User: The target is the bacterial co-chaperonin GroES: MSVRPLHNKILVERDEAEGRTESGIYLPESSKDRPKTGTIKAVGDGSLNTETGERIPLTVKAGDRVIFSSYAGTEIKLDGEELLIMSEDDILAIID

The starting nanobody, numbered sequentially like the target, is: QLQLVESGGGLVQPGGSLRLSCEASGFTFDTGFMAWYRQAPGKQRELVAFIIFDLLVGYADSVKGRFTISRDNAKNTVYLQMNSLRPEDTAIYYCAKSETSSVFKEPDYWGKGTPVTVSS

Structure prediction before any mutation:
Amino acid sequence: MSVRPLHNKILVERDEAEGRTESGIYLPESSKDRPKTGTIKAVGDGSLNTETGERIPLTVKAGDRVIFSSYAGTEIKLDGEELLIMSEDDILAIID
Amino acid sequence: QLQLVESGGGLVQPGGSLRLSCEASGFTFDTGFMAWYRQAPGKQRELVAFIIFDLLVGYADSVKGRFTISRDNAKNTVYLQMNSLRPEDTAIYYCAKSETSSVFKEPDYWGKGTPVTVSS
């Protein structure tokens, strides 16, 4: 099965929730509101400029590690994996 | 009433093209997952292509590069453009919709199917 994000969308595999403290104590809202990290699995072909017909390619690529808003994306299950599909605009930063 | 209505099937020669349509009506949920499945005689029903809103499409390896799924959200309709058809594509094609975005889970709603025959 091959999958392809559309337009400026990206497919992200979210990192496991290993970011828990050793104490395990979180305020629920603060832990849910923290930015998440993940690895880009696939990217779309880019947004279409309707005036010129040209495709605007994404600045990220498969393999990039990224930081994104904890509320970003739509959850999907693919081949037993839980993945997120989101807009490139939801990316806060690229982790080098 | 919750309905999925397929159309566009028929008889075509190898190398030909067909465009299937699936109109969904009566649904009040917005998961956005719609898919095409097919079932050849004596075979299990298999996933051919799926689309999730305007976000993601997916294809079985056997049809990648030949089939294109798309949707018109204003008409609540999903299309399957089938190019370079082969005799192996002969099957009844079913439109399906699910309340979840899990590609592996059995779809919740099915159309009646539209037959496609590819033969010389």

Advisor: All structures and binding effects here are computed estimates, with no experimental test behind them.

User: With the starting nanobody as the reference, is binding lower or higher after p.Asp54Ala/p.Val57Asp?

Advisor: Lower, by prediction. In the reference, binder Val57 forms a backbone hydrogen bond with target Arg4 and rests against Arg4 and Leu6, while binder Asp54 only grazes the target. The mutant cannot be placed reliably, so its contacts are unknown and neither swap can be singled out.

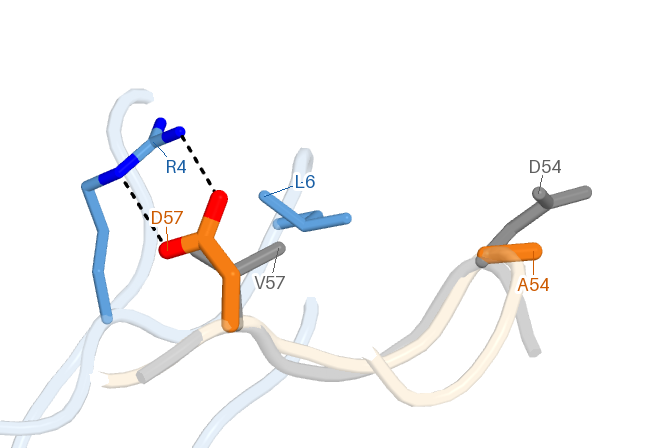
Binder swaps p.Asp54Ala/p.Val57Asp, with old side chains in gray, new ones in orange, and target Arg4 and Leu6 in blue. Only one of the repeated predictions is pictured each time, with dashes for its possible hydrogen bonds; the text follows the consensus of the predictions, so the two can differ.

User: Describe the change in predicted affinity resulting from p.Phe50Trp/p.Phe104Gln.

Advisor: Predicted affinity falls. Binder Phe50 touches target Met1, Val3 and Leu78, and binder Phe104 lies against target Leu78 and Asp79. Enlarging one ring and removing the other may disturb this packing, but the mutant has no dependable bound model to show it.

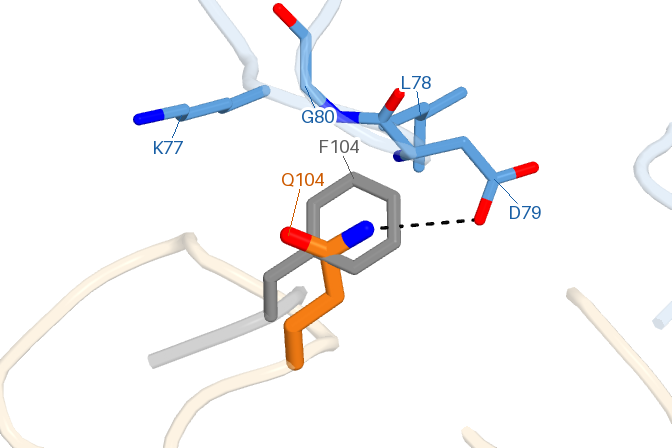
The p.Phe104Gln swap beside target Lys77, Leu78, Asp79 and Gly80.

User: Assess whether p.Leu56Val damages binding to the target.

Advisor: It does; predicted binding suffers. Binder Leu56, in CDR2, sits against target Arg4, Pro5 and Ile85. The shorter valine may reach them less well in this design, though how the mutant docks is uncertain.

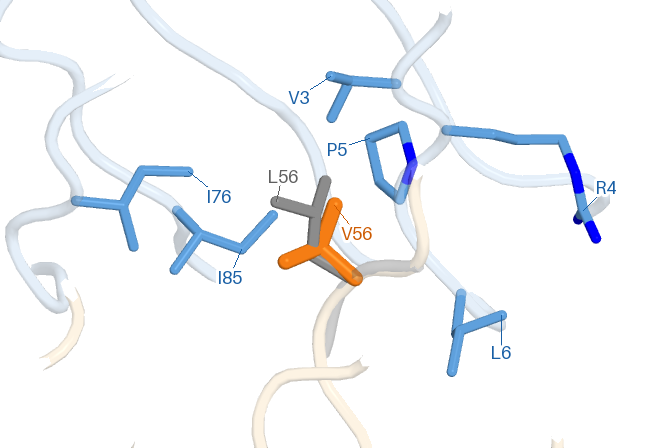
The p.Leu56Val swap among target residues including Arg4, Pro5 and Ile85.

User: Before I put p.Val57Glu/p.Ser101Tyr on the order sheet, tell me: does it hurt binding?

Advisor: No, it is predicted to help, and this mutant becomes the reference. Binder Glu57 keeps valine's contacts and adds a salt bridge to the positively charged target Arg4. In CDR3, Ser101 touches only target Ile76, whereas Tyr101 also reaches target Thr74 and makes a backbone hydrogen bond with target Lys77. Either swap, or both, could supply the gain.

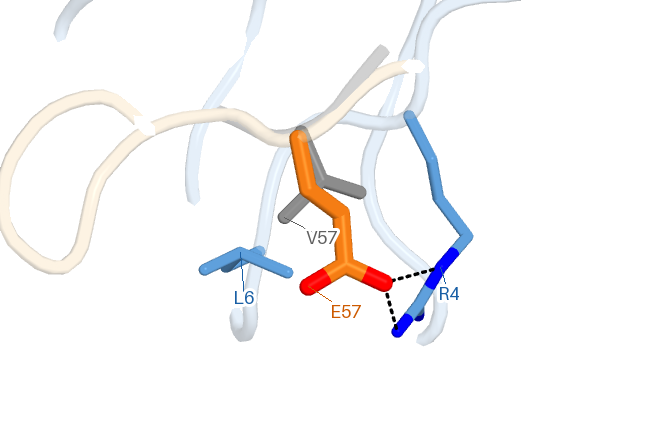
The p.Val57Glu swap with target Arg4 and Leu6.

User: Is binding impaired by p.Phe104Asp?

Advisor: Not at all; predicted binding is greatly enhanced, making this the new reference. Binder Phe104 touches target Met1, Leu78 and Asp79. Aspartate gives up Met1, keeps the other two, and hydrogen-bonds to the backbone of target Asp79 and Gly80. A short carboxylate suits the exposed amides of a loop, and those bonds apparently outweigh its closeness to the negative charge of target Asp79.

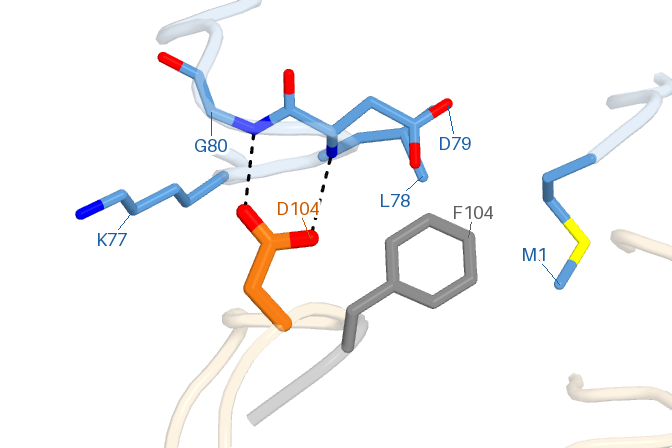
The p.Phe104Asp swap with target Met1 and Lys77 through Gly80.

User: Is binding lower or higher after p.Leu56Gln/p.Tyr59Leu?

Advisor: Much lower, in the prediction. Binder position 56 trades target Arg4 and Pro5 for Val3 and Ile85, while binder Leu59 retains tyrosine's backbone bond to target Ser2. A polar amide between hydrophobic side chains is plausibly costly, although the swap at 59 may contribute too.

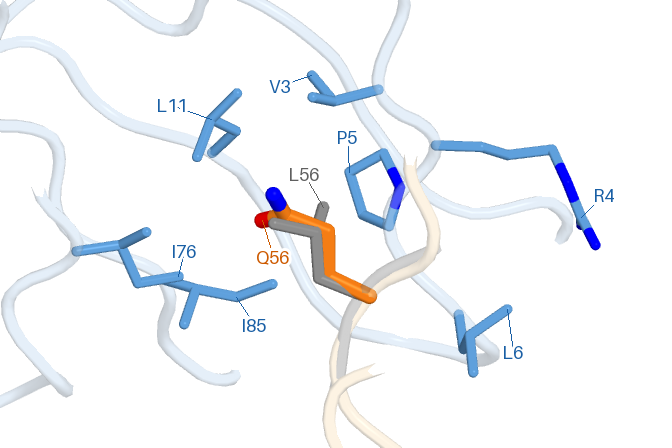
The p.Leu56Gln swap among target residues including Val3, Arg4, Pro5 and Ile85.

User: Describe the change in predicted affinity resulting from p.Leu56Phe.

Advisor: Predicted affinity falls sharply. Binder Leu56 fits against target Arg4 and Pro5, but with phenylalanine no convincing complex emerges. Hydrophobicity alone seems insufficient here, and the rigid ring may be too large.

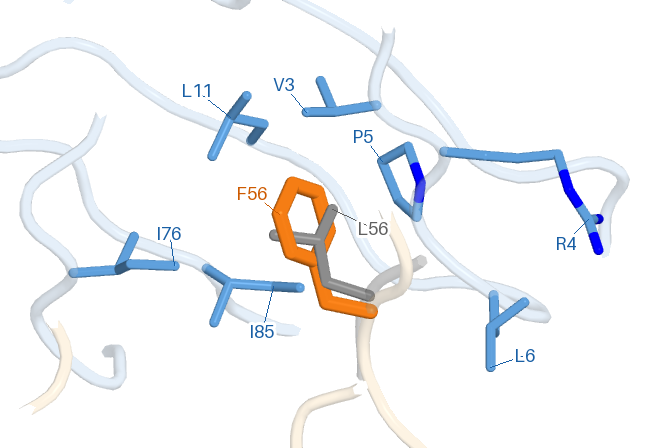
The p.Leu56Phe swap with nearby target residues, including Arg4, Pro5 and Ile85.

User: Assess whether p.Leu56Val/p.Tyr59Val damages binding.

Advisor: It doesn't; predicted binding is about the same, and the reference stays. Binder Val56 touches target Pro5 and Ile85 instead of Arg4 and Pro5, and binder Val59 keeps the backbone bond to target Ser2. Binder Asp61 gains contacts with target Met1 and Ser2, while binder Ile52 loses target Ile76. Valine at 56 scores worse alone in the starting design, so its cost appears to depend on context.

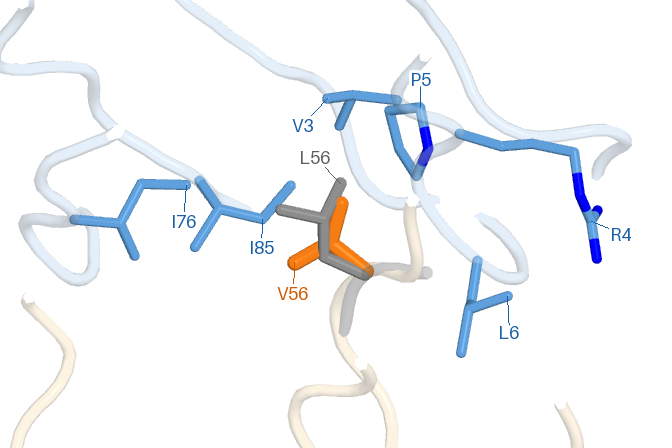
The p.Leu56Val swap near target residues including Pro5, Ile76 and Ile85.

User: Before I order p.Phe50His, does it hurt binding?

Advisor: Yes, predicted binding suffers badly. Binder Phe50 lies against target Met1, a favorable pairing of aromatic ring and methionine. The smaller, more polar histidine probably covers that side chain poorly, though the mutant's placement is too uncertain to tell.

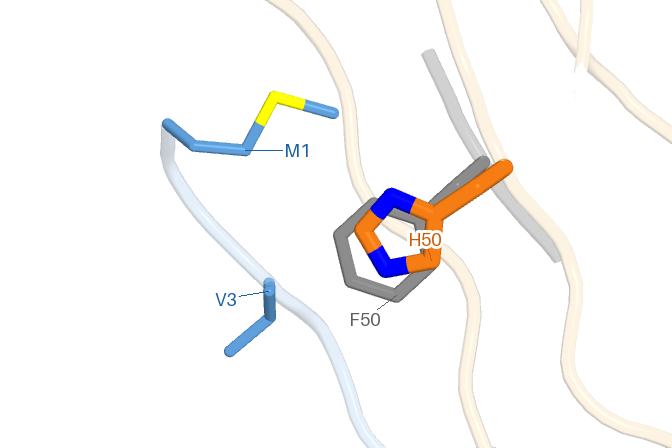
The p.Phe50His swap with target Met1 and Val3.

User: Is binding impaired by p.Leu55Ile?

Advisor: Yes, it is predicted to be impaired. At binder position 55, both residues make a backbone bond with target Leu6 and touch target Lys9 and Ile85. Binder Phe50 even gains contact with target Val3, so the contacts do not explain the decline.

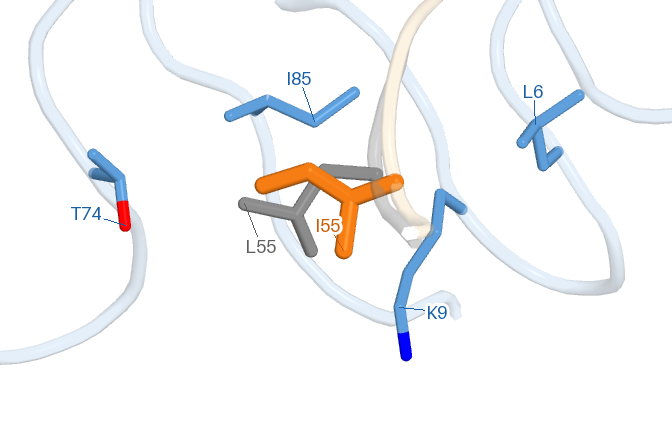
The p.Leu55Ile swap with target Leu6, Lys9, Thr74 and Ile85.

User: Is binding lower or higher after p.Leu55Trp/p.Asp104Gln?

Advisor: Lower, as modelled. Binder Trp55 keeps leucine's contacts and adds target Thr74. Binder Gln104 still touches target Leu78 and Asp79 but lacks aspartate's hydrogen bonds to the backbone of target Asp79 and Gly80. That loss is a likely cause, though tryptophan's effect cannot be separated from it.

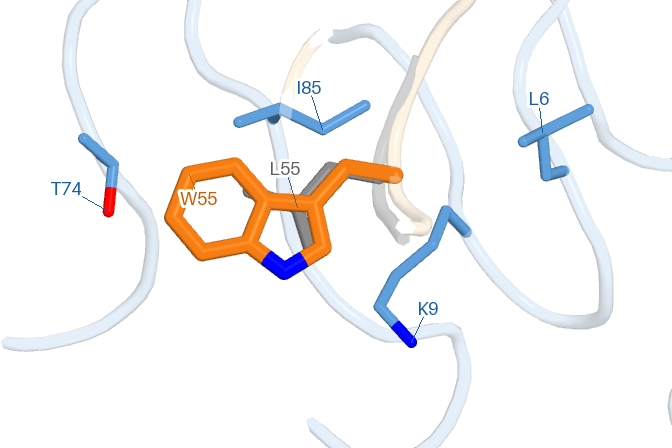
The p.Leu55Trp swap beside target Leu6, Lys9, Thr74 and Ile85.

User: Describe the change in predicted affinity resulting from p.Leu55Phe/p.Tyr101Asp.

Advisor: Predicted affinity falls. Binder Phe55 reproduces leucine's contacts, but binder Asp101 only skims the target, losing tyrosine's packing against Thr74 and Ile76 and its backbone bond to Lys77. This suggests a looser hold on that target strand, without clearing the swap at 55.

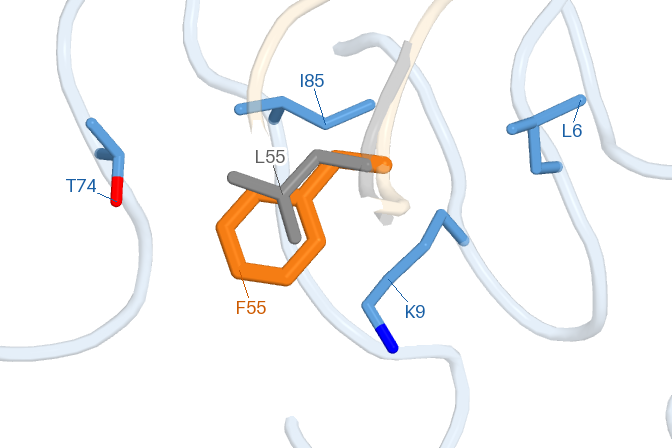
The p.Leu55Phe swap near target Leu6, Lys9, Thr74 and Ile85.

User: Assess whether p.Tyr59Trp damages binding.

Advisor: It doesn't; predicted binding is stable, and the swap is not carried forward. Binder Trp59 preserves the backbone bond to target Ser2 and adds packing against target Ser2 and Arg4, while binder Lys64 loses its contact with Ser2. The backbone bond may matter more here than extra ring surface.

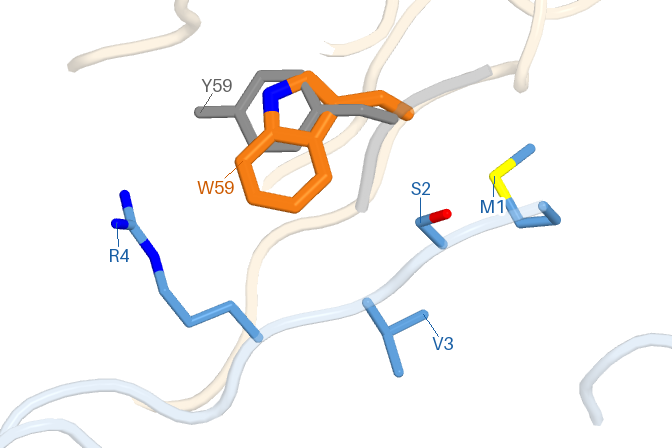
The p.Tyr59Trp swap alongside target Met1 through Arg4.

User: Before p.Asp54Trp/p.Glu57Met goes on the order sheet, does it hurt binding?

Advisor: Yes, binding is expected to suffer. Binder Trp54, like the aspartate, hardly engages the target. Binder Met57 keeps the backbone bond to target Arg4 and the contact with target Leu6, but an uncharged side chain cannot form the salt bridge. That loss is the most visible explanation, though the two swaps are not separated.

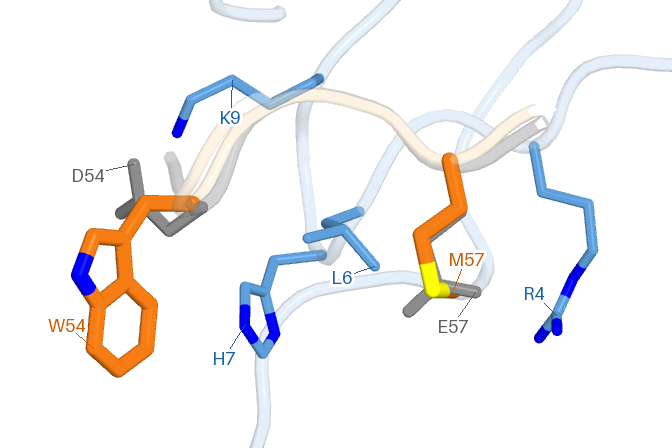
The p.Asp54Trp/p.Glu57Met swaps with target Arg4, Leu6, His7 and Lys9.

User: Is binding impaired by p.Phe50Gln/p.Ser102Leu?

Advisor: Yes, severely, by prediction. In the reference, binder Phe50 covers target Met1 and binder Ser102 merely brushes target Lys77. The mutant yields no trustworthy arrangement. Its outcome resembles that of histidine at 50, consistent with a need for phenylalanine, although Leu102 may share the blame.

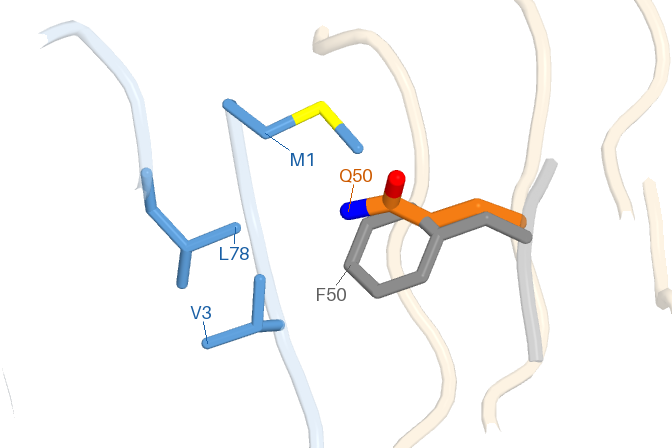
The p.Phe50Gln swap with target Met1, Val3 and Leu78.

User: Is binding lower or higher after p.Leu55Ser/p.Ser102Asn?

Advisor: Higher, by prediction, and this mutant becomes the reference. Binder Ser55 lets go of target Ile85 but keeps the backbone bond to target Leu6 and the contact with target Lys9. Binder Asn102 settles against target Lys77, which serine scarcely reaches. A large hydrophobic side chain at 55 therefore seems dispensable, though neither swap can claim the gain alone.

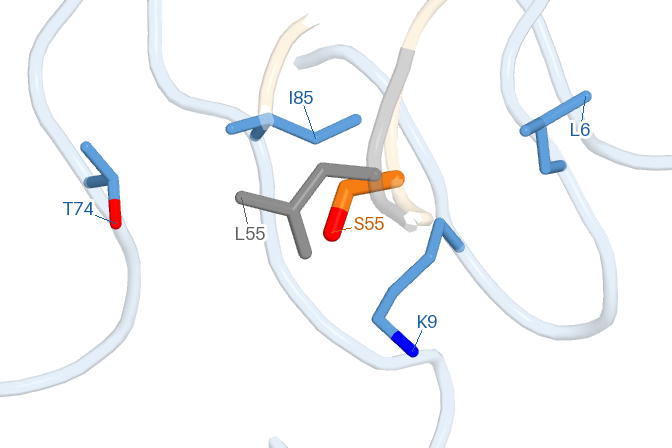
The p.Leu55Ser swap with target Leu6, Lys9, Thr74 and Ile85.

User: Describe the change in predicted affinity resulting from p.Gly58Tyr.

Advisor: Predicted affinity falls. Binder Gly58 makes little contact, whereas tyrosine touches target Ser2, Val3 and Leu78. However, binder Leu47 and Phe50 both lose target Met1, and binder Leu56 loses target Pro5. The added bulk appears to displace packing worth more than it brings.

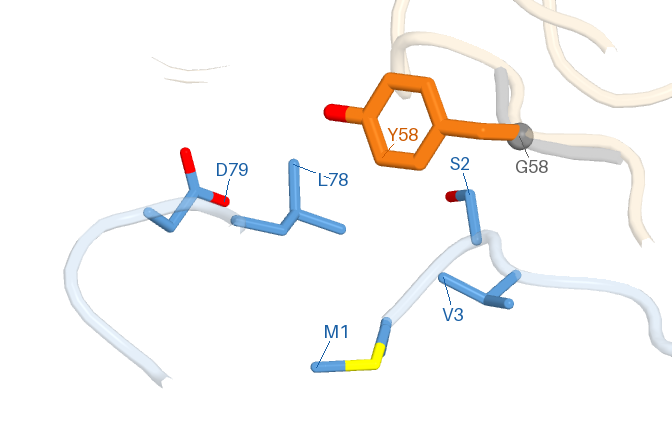
The p.Gly58Tyr swap with target Met1, Ser2, Val3, Leu78 and Asp79.

User: Assess whether p.Leu56Gly/p.Asn102Gly damages binding.

Advisor: It does; predicted binding suffers greatly. Binder Gly56 largely loses leucine's hold on target Pro5 and Ile85, and binder Gly102 has no lasting contact with target Lys77. Binder Tyr101 also loses target Ile76, and binder Val103 its backbone bond to Lys77. Besides removing side chains, the glycines may make both binding loops too flexible.

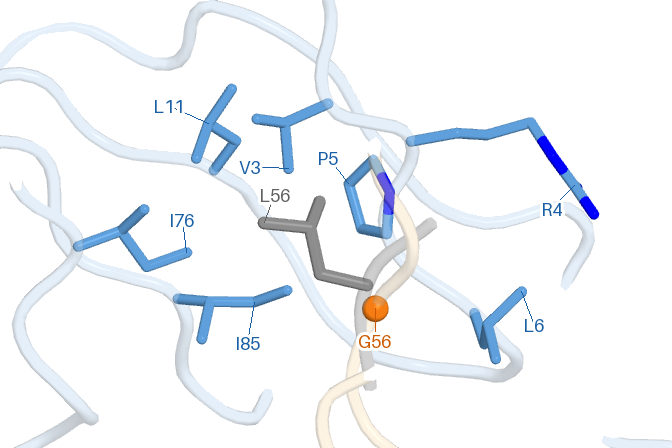
The p.Leu56Gly swap among target residues including Pro5, Leu6 and Ile85.

User: Before I order p.Gly58Leu/p.Tyr59Leu, tell me: does it hurt binding?

Advisor: Yes, predicted binding drops steeply. Unlike glycine, binder Leu58 presses against target Met1, Ser2, Val3 and Leu78, and binder Phe50 again loses Met1. Binder Leu59 keeps the backbone bond to target Ser2. Crowding at 58 would fit the tyrosine result, but both mutants carrying Leu59 fare very poorly, so it may also matter.

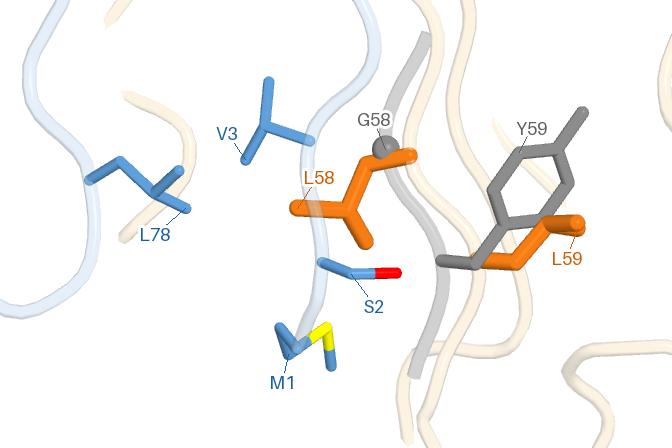
The p.Gly58Leu/p.Tyr59Leu swaps with target Met1, Ser2, Val3 and Leu78.

User: Which design comes out best overall?

Advisor: The current reference, carrying p.Leu55Ser/p.Val57Glu/p.Ser101Tyr/p.Ser102Asn/p.Phe104Asp. It is predicted to bind far better than the start, and its interface is modelled with confidence. Its sequence is: QLQLVESGGGLVQPGGSLRLSCEASGFTFDTGFMAWYRQAPGKQRELVAFIIFDSLEGYADSVKGRFTISRDNAKNTVYLQMNSLRPEDTAIYYCAKSETYNVDKEPDYWGKGTPVTVSS

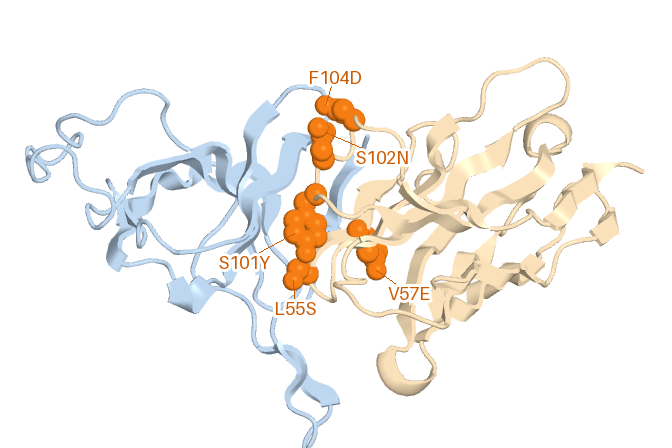
The final complex, with the target in pale blue, the binder in pale orange, and side chains that differ from the start as orange spheres.

User: What does this target want from a binder?

Advisor: The predictions favor backbone pairing along two stretches of the target. Binder CDR2 positions 55, 57 and 59 bond to target Leu6, Arg4 and Ser2, while CDR3 positions 101 and 103 bond to target Lys77.

Among side chains, the clearest predicted gain comes from binder Asp104, which bonds to the target loop at Asp79 and Gly80. Also favored, though only as pairs, are binder Glu57 facing target Arg4 together with Tyr101 over target Thr74 and Ile76, and a small Ser55 together with Asn102 against target Lys77. Hydrophobic packing appears best served by binder Phe50 on target Met1 and binder Leu56 on target Pro5 and Ile85, with binder Gly58 leaving room for both.

The predictions advise against polar residues at binder position 50, bulk at 58, isoleucine at 55 and phenylalanine at 56. Paired swaps also cast doubt on glutamine or glycine at 56 and leucine at 59. Mutants with aspartate at 57 or 101 fare worse too, so negative charge seems favored only where the side chain can reach a suitable partner, such as target Arg4 or the backbone of the target's Asp79 loop.